The target is a bacterial protein of the TfoX/Sxy family, which is named after regulators of natural DNA uptake, and the chain shown may be only one domain of it. The binder is a nanobody. The structures here are computer predictions, and every statement about better or worse binding is inferred from them, not measured.

Target sequence: MDTAERYATVVKALRRSRGVTTDAKGGFGTGALKTNDRIFAMLASGDRFVVKLPRSRVDALVDAGEGERYDPRHDGRLMKEWLVVGSRDGARWLALAKEALQFVRG

Starting nanobody, numbered straight along the chain: EVQLLESGGGLVQPGGSLRLSCAASGRLSGALAIAWFRQAPGKERELVSEIFGDVDINYADSVKGRFTISRDNSKNTLYLQMNSLKPEDTAVYYCNAIDLLGGREYDYWGQGTLVTVSS

This is the structural model for those sequences.
């Protein structure tokens, strides 16, 4: 299963949750998962799956070798609450996206 | 394709205020990030403030408490309210957006607006 298909599976699963939307209309942010208009998971360049998590959770996952901090501008400014997931396992992606949804939802 | 156009720069005395605007040709609400950068003569361009993922607002330490980033999605406009201006704030200010299109990050930059803080 390629990265786009793996991400699509995550999107299909989470679109069933109340208040979860995507930017399905053309233009900016196509395919990002949102709750209350806030992005919590997305597929970024280089086939990277990115989720928003609390800083302590990002720190723990990075320390455990399970991901790295996201650099959206490729300029060395690492985001403290945005994790590039190291695993390429769809079940793991879905689990982390659910964590992210709960975090961003409040 | 997004085009960004800054306005509101000018000459202002120390302690003064300016409000910068950035008009976008596309929807700002769909951007991964929208931001203000600045570049002073002889220095590298630096992040001033950003709205990331429609959830995080960040400021450079040098402007915290003095500058406020905001946006009006109905007008597709990003703003930077600059108060208590100092000579060190003199720079060309650039509007920036990051779009995710087809799984790629695209950086879009305005042409810049000059802010000069001088007595």

The site on the target combines a greasy patch with a great deal of positive charge. Met42, Leu43, Ala44, Ile39 and Trp82 lie on strands, with Tyr70, Pro72 and Met79 on nearby loops. Around them stand Lys34, Arg38, Lys52, Arg73 and Arg77, while Asp23, Asp37 and Glu81 add some negative charge. The starting nanobody meets this surface mainly with its second and third CDR loops. Its Phe52 lies against Tyr70, Pro72, Met79 and Trp82 of the target, its Glu50 pairs with Arg73, its Asp54 with Lys34 and its Asp56 with Lys52. This design is the first baseline.

What does Leu32Gly do in CDR1 of the nanobody? It is expected to reduce affinity, so the baseline stands. Leu32 rests on the target's Met42 and Tyr70, whereas Gly32 has no reliably modelled position. A likely reason is that glycine has no side chain with which to cover those two residues.

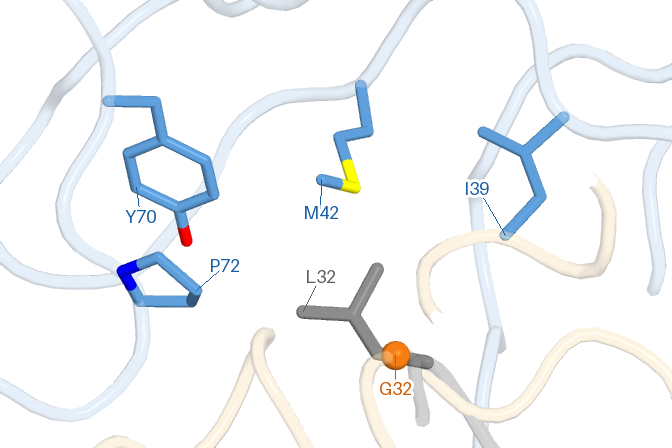
Leu32Gly, with the old side chain in gray, the new one in orange and the target's Ile39, Met42, Tyr70 and Pro72 in blue. Each close-up shows one of several predicted models, with close polar atoms joined by dashes; the text goes by what most predictions agree on, which may be fewer bonds.

Can two acids of CDR3 be turned into bases, as in Asp99Arg/Glu105Arg? The double mutant is predicted to destabilize the complex, and the baseline is kept. Arg99 gains a salt bridge with the target's Asp23, but gives up Asp99's contacts with Phe28 and Gly29. Glu105 had paired with Arg48 and hydrogen-bonded to Ser45 and Tyr70; Arg105 keeps only a hydrogen bond to the backbone of Pro72. Losing an acid that faces Arg48 may be part of the cost, though the pair alone cannot say which change matters.

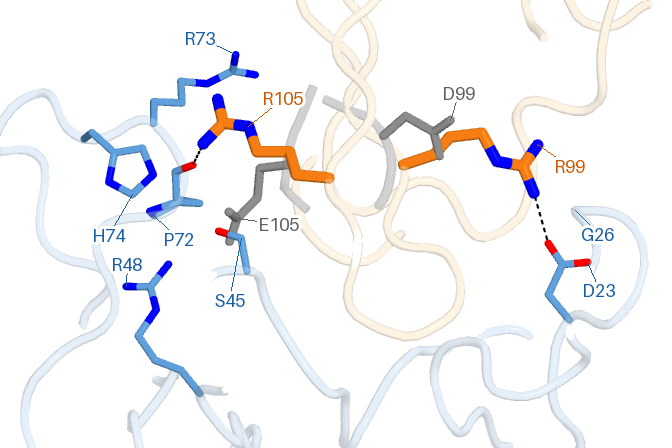
Asp99Arg and Glu105Arg, with the target's Asp23, Gly26, Ser45, Arg48, Pro72, Arg73 and His74.

Would a larger residue help at the start of CDR1, as in Gly26Leu? Affinity is predicted to stay about level, and the baseline does not move. Gly26 only grazes the target's Phe28, and Leu26 finds no lasting partner. Elsewhere Leu32 loses Tyr70. The added bulk probably counts for little because it gains no hold on the target.

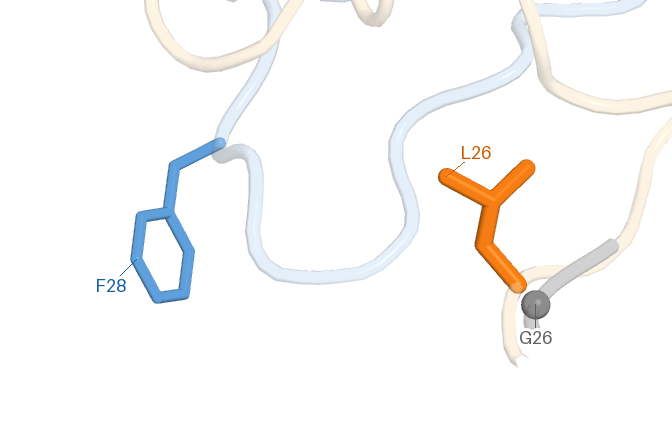
Gly26Leu, with the target's Phe28.

How does the complex respond to Arg104Asp, a reversal of charge in CDR3? A predicted loss follows, and the mutant is set aside. Arg104 has only a slight contact with the target's Ser45, and Asp104 is not placed with confidence. So small a contact does not explain the result.

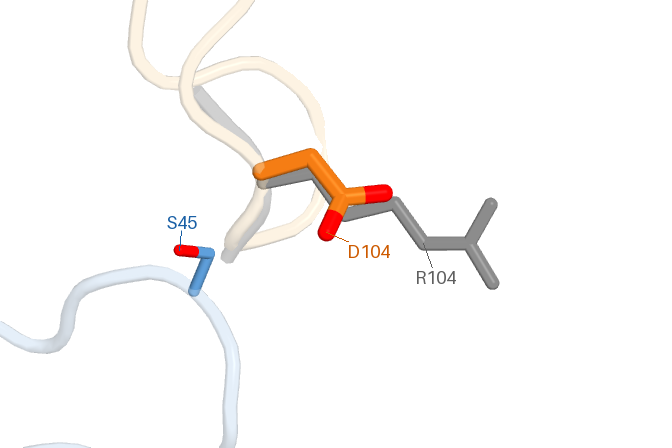
Arg104Asp, with the target's Ser45.

What if Asp99Arg is made alone, with Glu105 left in place? This mutant is predicted to stabilize the complex and becomes the baseline. The contacts do not show why: Asp99 touched Phe28 and hydrogen-bonded to the backbone of Gly29, while Arg99 holds no steady partner on the target. The comparison is still useful. Since Asp99Arg is favorable by itself, the earlier double mutant's loss points to Glu105Arg.

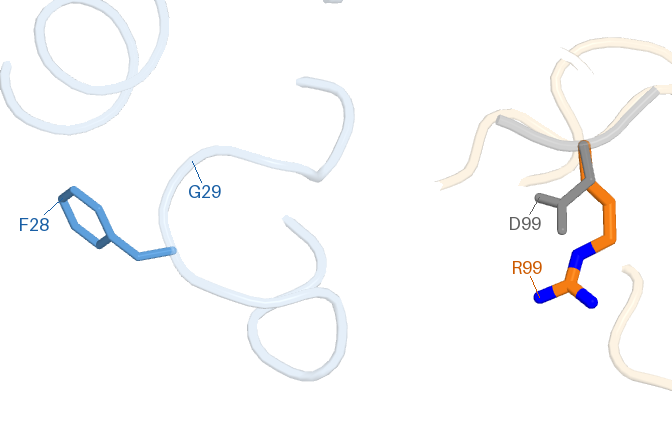
Asp99Arg, with the target's Phe28 and Gly29.

Next, what comes of Gly53Asn/Leu101Val, one change in CDR2 and one in CDR3? Together they are expected to enhance affinity, and the baseline now carries both. Asn53 lies against the target's Arg38, Ile39 and Trp82 and hydrogen-bonds to the backbone of Ile39, where Gly53 had only a backbone-to-backbone bond. Residue 101 has no steady contact before or after. Some contacts of Val55, Asp56 and Glu105 are lost. The new side chain at 53 offers a plausible reason, but the two changes were not separated.

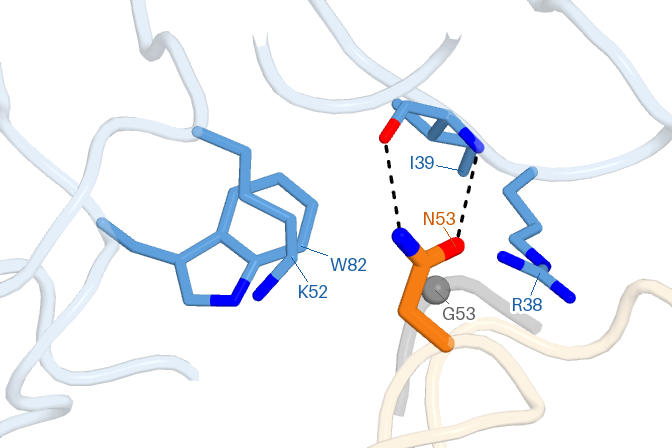
Gly53Asn, with the target's Arg38, Ile39, Lys52 and Trp82.

Can the greasy contacts tolerate trimming, as in Leu32Val/Ile98Thr? The predicted loss is large, and the baseline stays. Leu32 covers Met42 and Tyr70 of the target, and Ile98 lies on Arg73; neither replacement is modelled in a dependable position. Both side chains are smaller and threonine is also more polar, so weaker nonpolar cover is a reasonable inference, with the blame undivided.

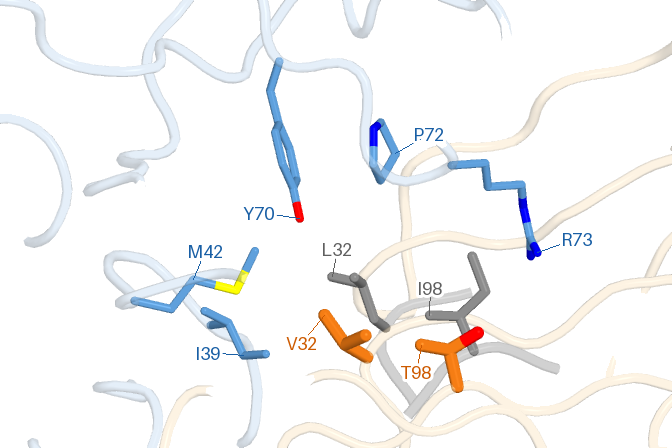
Leu32Val and Ile98Thr, with the target's Ile39, Met42, Tyr70, Pro72 and Arg73.

Does filling an empty spot in CDR3 pay, as in Gly103Tyr? Predicted affinity is essentially unchanged, and the baseline is retained. Tyr103 keeps the backbone pairing with the target's Ser45 and adds contacts with Tyr7, Gly29, Thr30 and Leu43. Why so much new contact brings no predicted benefit is not visible in the contacts themselves.

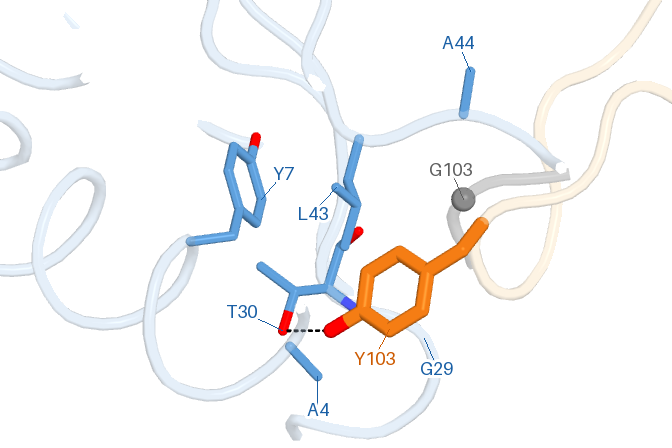
Gly103Tyr, with the target's Ala4, Tyr7, Gly29, Thr30, Leu43 and Ala44.

Could CDR2 exchange grease for charge at one position and charge for grease at another, as in Phe52Asp/Asp56Val? This mutant is expected to reduce affinity, and the baseline holds. Phe52 covers Pro72, Met79 and Trp82 of the target. Asp52 keeps Met79, pairs with Lys52 and hydrogen-bonds to Trp82, but sits near the like-charged Glu81. Val56 loses Asp56's salt bridge with Lys52. The smaller, charged Asp52 probably covers the greasy surface less well, though the share of each change is unknown.

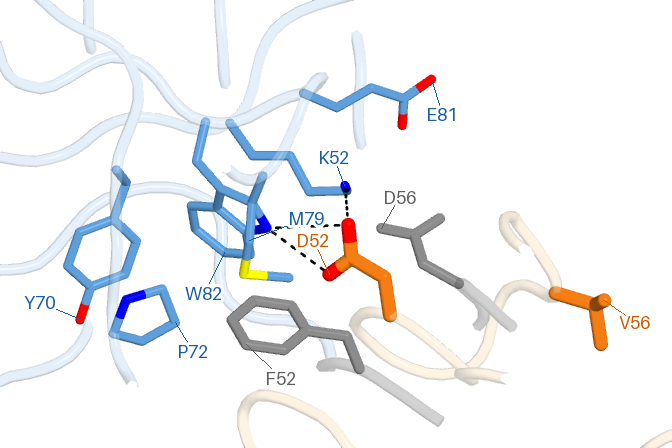
Phe52Asp and Asp56Val, with the target's Lys52, Tyr70, Pro72, Met79, Glu81 and Trp82.

What does a charge do at the tip of CDR3, in Leu100Asp? It is predicted to destabilize the complex, so the mutant is dropped. Leu100 rests on the target's Met42; Asp100 makes only faint contact with Met42 and Leu43, and Glu105 loses its hydrogen bond to the backbone of Ser45. An acid is probably a poor partner for these nonpolar side chains.

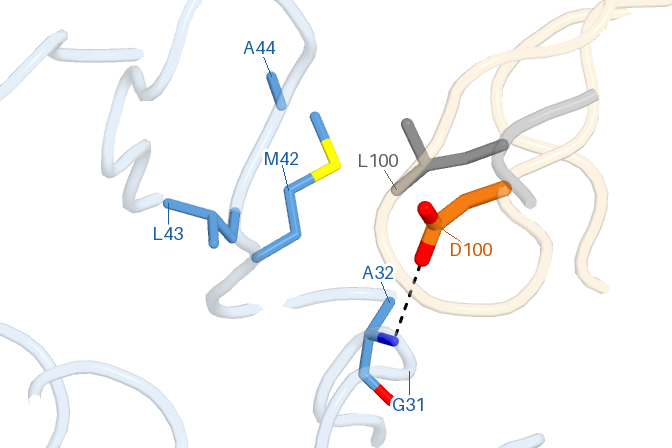
Leu100Asp, with the target's Gly31, Ala32, Met42, Leu43 and Ala44.

Is a new hydrogen bond worth having at the end of CDR1, through Ala33Gln? A large predicted loss is the answer, and the baseline remains. Ala33 hardly meets the target's Arg73, while Gln33 both packs against it and hydrogen-bonds to it. Glu105 also regains Ser45. These are gains on paper, so the contacts do not explain the loss; the larger side chain may fit poorly here.

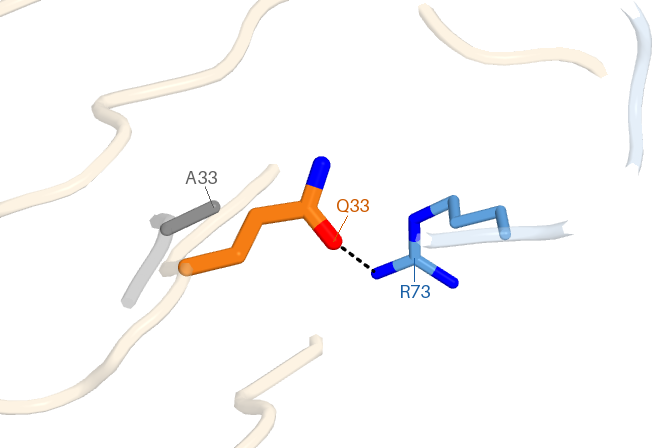
Ala33Gln, with the target's Arg73.

How do two small alterations in CDR2 fare together, Phe52Tyr/Asn53Asp? Affinity is expected to fall sharply, and the baseline is unchanged. Tyr52 gains a hydrogen bond to the target's Arg73 and keeps Met79, but loses Pro72 and Trp82. Asp53 pairs with Arg38 and touches Lys52 and Trp82, but no longer holds Ile39. The lost nonpolar cover at 52 may outweigh the new polar contacts, though neither change was tried alone.

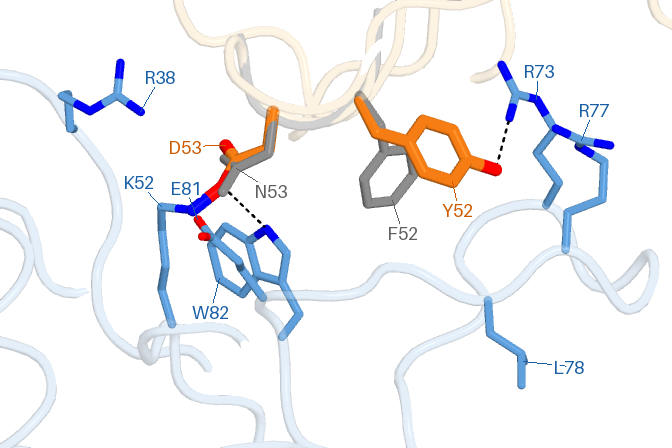
Phe52Tyr and Asn53Asp, the old binder laid onto the new pose, with the target's Arg38, Lys52, Arg73, Arg77, Leu78, Glu81 and Trp82.

What about a greasy residue at 33 together with a basic one at 103, Ala33Leu/Gly103Arg? The complex is predicted to be strongly destabilized, and the baseline is kept. Leu33 packs on Pro72 and Arg73 of the target, and Arg103 reaches Leu43 and pairs with Asp47. In exchange, the backbone pairing of residue 103 with Ser45 disappears, as does Glu105's bond to Ser45. As with Gln33, a residue larger than alanine may not suit position 33, but here Arg103 could share the blame.

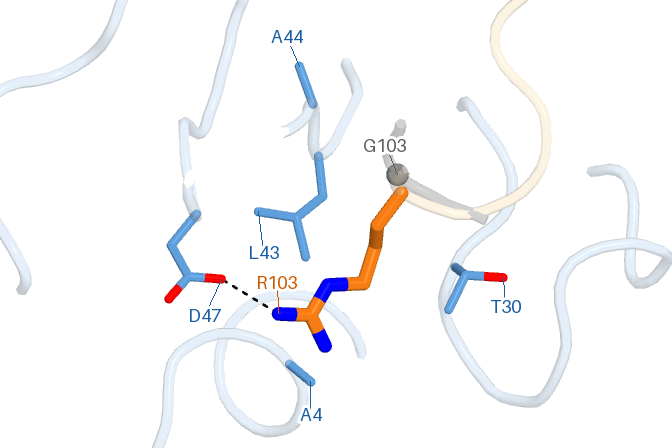
Gly103Arg, with the target's Ala4, Thr30, Leu43, Ala44 and Asp47.

Can CDR2 spare its acid at 50, as in Glu50Tyr/Asn53Thr? The mutant brings a large predicted loss and is not carried forward. Glu50 forms a salt bridge with the target's Arg73, and Asn53 holds Arg38, Ile39 and Trp82; neither Tyr50 nor Thr53 has a trustworthy placement. Tyrosine cannot replace the negative charge facing Arg73, which may explain part of the loss.

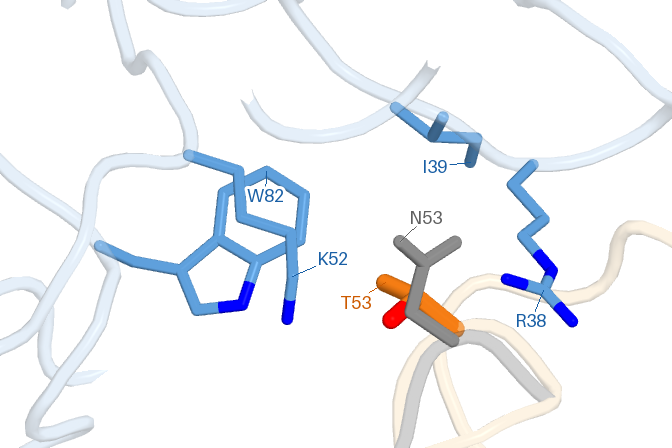
Asn53Thr, with the target's Arg38, Ile39, Lys52 and Trp82.

Does a big aromatic at the edge of CDR2 help, in Asn58Trp? No real shift in affinity is predicted, and the baseline stays put. Asn58 has no steady partner, while Trp58 lies on the target's Arg77. Glu105 gains Ser45 as Leu32 loses Tyr70, so the gains and losses may roughly cancel.

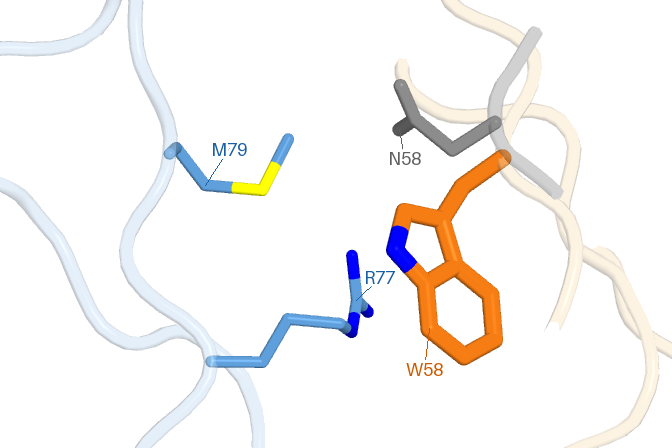
Asn58Trp, with the target's Arg77 and Met79.

What if the tip of CDR3 stays greasy but grows, as in Leu100Phe? This change is expected to enhance affinity and joins the baseline. Phe100 keeps the target's Met42 and adds Ala32, plausibly because its ring is larger. Around it, Val101 now touches Lys25, the backbone of Gly102 bonds to Asp23, and Gly103 pairs with the backbone of Thr30 instead of Ser45. Leu32 loses Tyr70, and Glu105 its bond to Ser45.

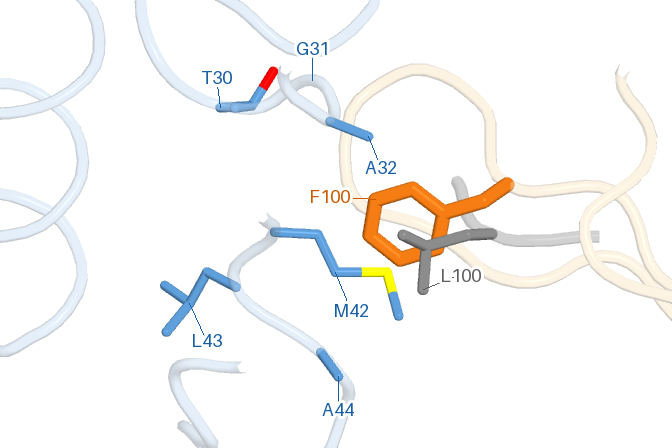
Leu100Phe, with the target's Thr30, Gly31, Ala32, Met42, Leu43 and Ala44.

How does that new ring compare with a base, in Asn96Val/Phe100Arg? The predicted loss is large, and the baseline survives. Asn96 had hydrogen-bonded to the target's Arg73 and Phe100 had covered Ala32 and Met42, but neither new side chain is confidently positioned. Valine cannot make the side-chain hydrogen bond, and a charged arginine is a doubtful match for a nonpolar patch; the two effects remain mixed.

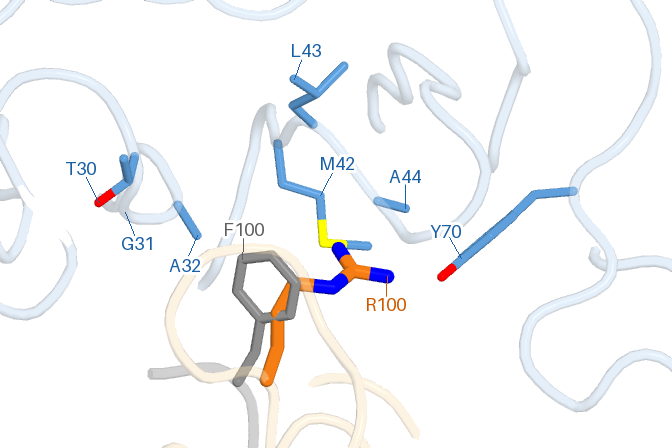
Phe100Arg, laid onto the earlier design's pose, with the target's Thr30, Gly31, Ala32, Met42, Leu43, Ala44 and Tyr70.

Finally, what do an acid in CDR1 and an aromatic in CDR2 do together, in Gly30Asp/Asn58Tyr? The pair is predicted to stabilize the complex and becomes the baseline. Asp30 only brushes the target's Lys34, while Tyr58 packs on Arg77. Asp54 gains a salt bridge with Arg38 and is no longer close to the like-charged Asp37, and Asp56 gains Met79. Better matched charge is a reasonable inference, but the credit cannot be divided.

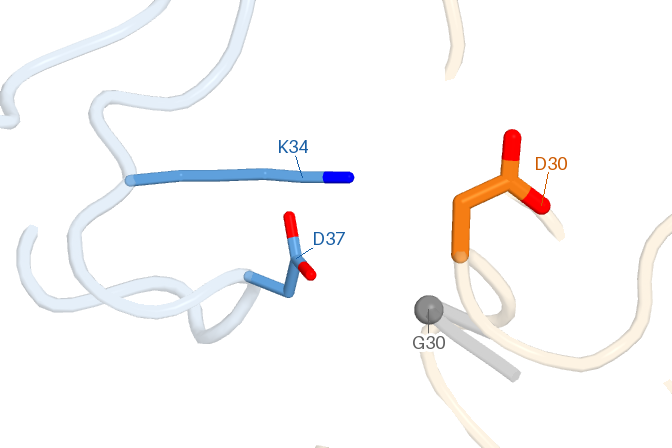
Gly30Asp, with the target's Lys34 and Asp37.

That last mutant is the best design overall, with a large predicted gain over the starting nanobody. It carries Gly30Asp, Gly53Asn, Asn58Tyr, Asp99Arg, Leu100Phe and Leu101Val.

Final nanobody: EVQLLESGGGLVQPGGSLRLSCAASGRLSDALAIAWFRQAPGKERELVSEIFNDVDIYYADSVKGRFTISRDNSKNTLYLQMNSLKPEDTAVYYCNAIRFVGGREYDYWGQGTLVTVSS

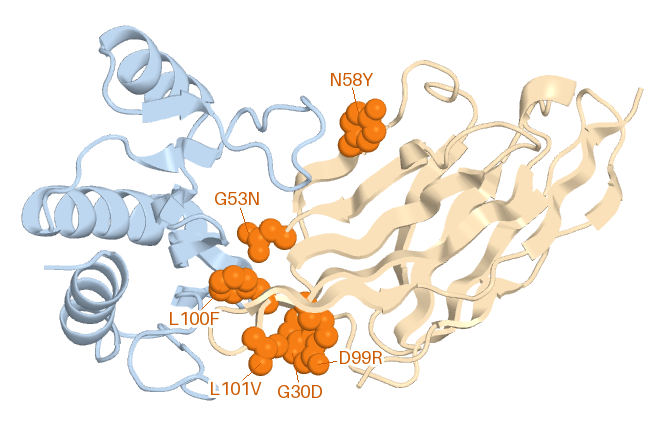
The whole final complex, with the target in pale blue, the binder in pale orange and the side chains that differ from the start as orange spheres.

What, then, does this target want from a binder? The predictions favor a greasy center ringed by acids. At 100, a large nonpolar side chain suits Met42 and Ala32: phenylalanine is favored over leucine, aspartate is disfavored, and arginine fared badly in a pair. At 32, leucine is the safe choice, since glycine is unfavorable and valine failed alongside another change. Phe52 appears worth keeping over Pro72, Met79 and Trp82, although both of its replacements were tested in pairs.

Around that center, Glu50 answers Arg73 and Arg77, Asp54 answers Arg38, and Asp56 answers Lys52; only 50 and 56 were altered, each with a partner. Asn53 looks well suited to Arg38, Ile39 and Trp82, with the same reservation. Glu105 seemed costly to reverse early on, even though its contacts later change. An aromatic at 58 can cover Arg77, but tryptophan alone brought no predicted gain. The predictions advise against enlarging Ala33, and against counting contacts as proof: Gln33 and Tyr103 both add them without a predicted benefit.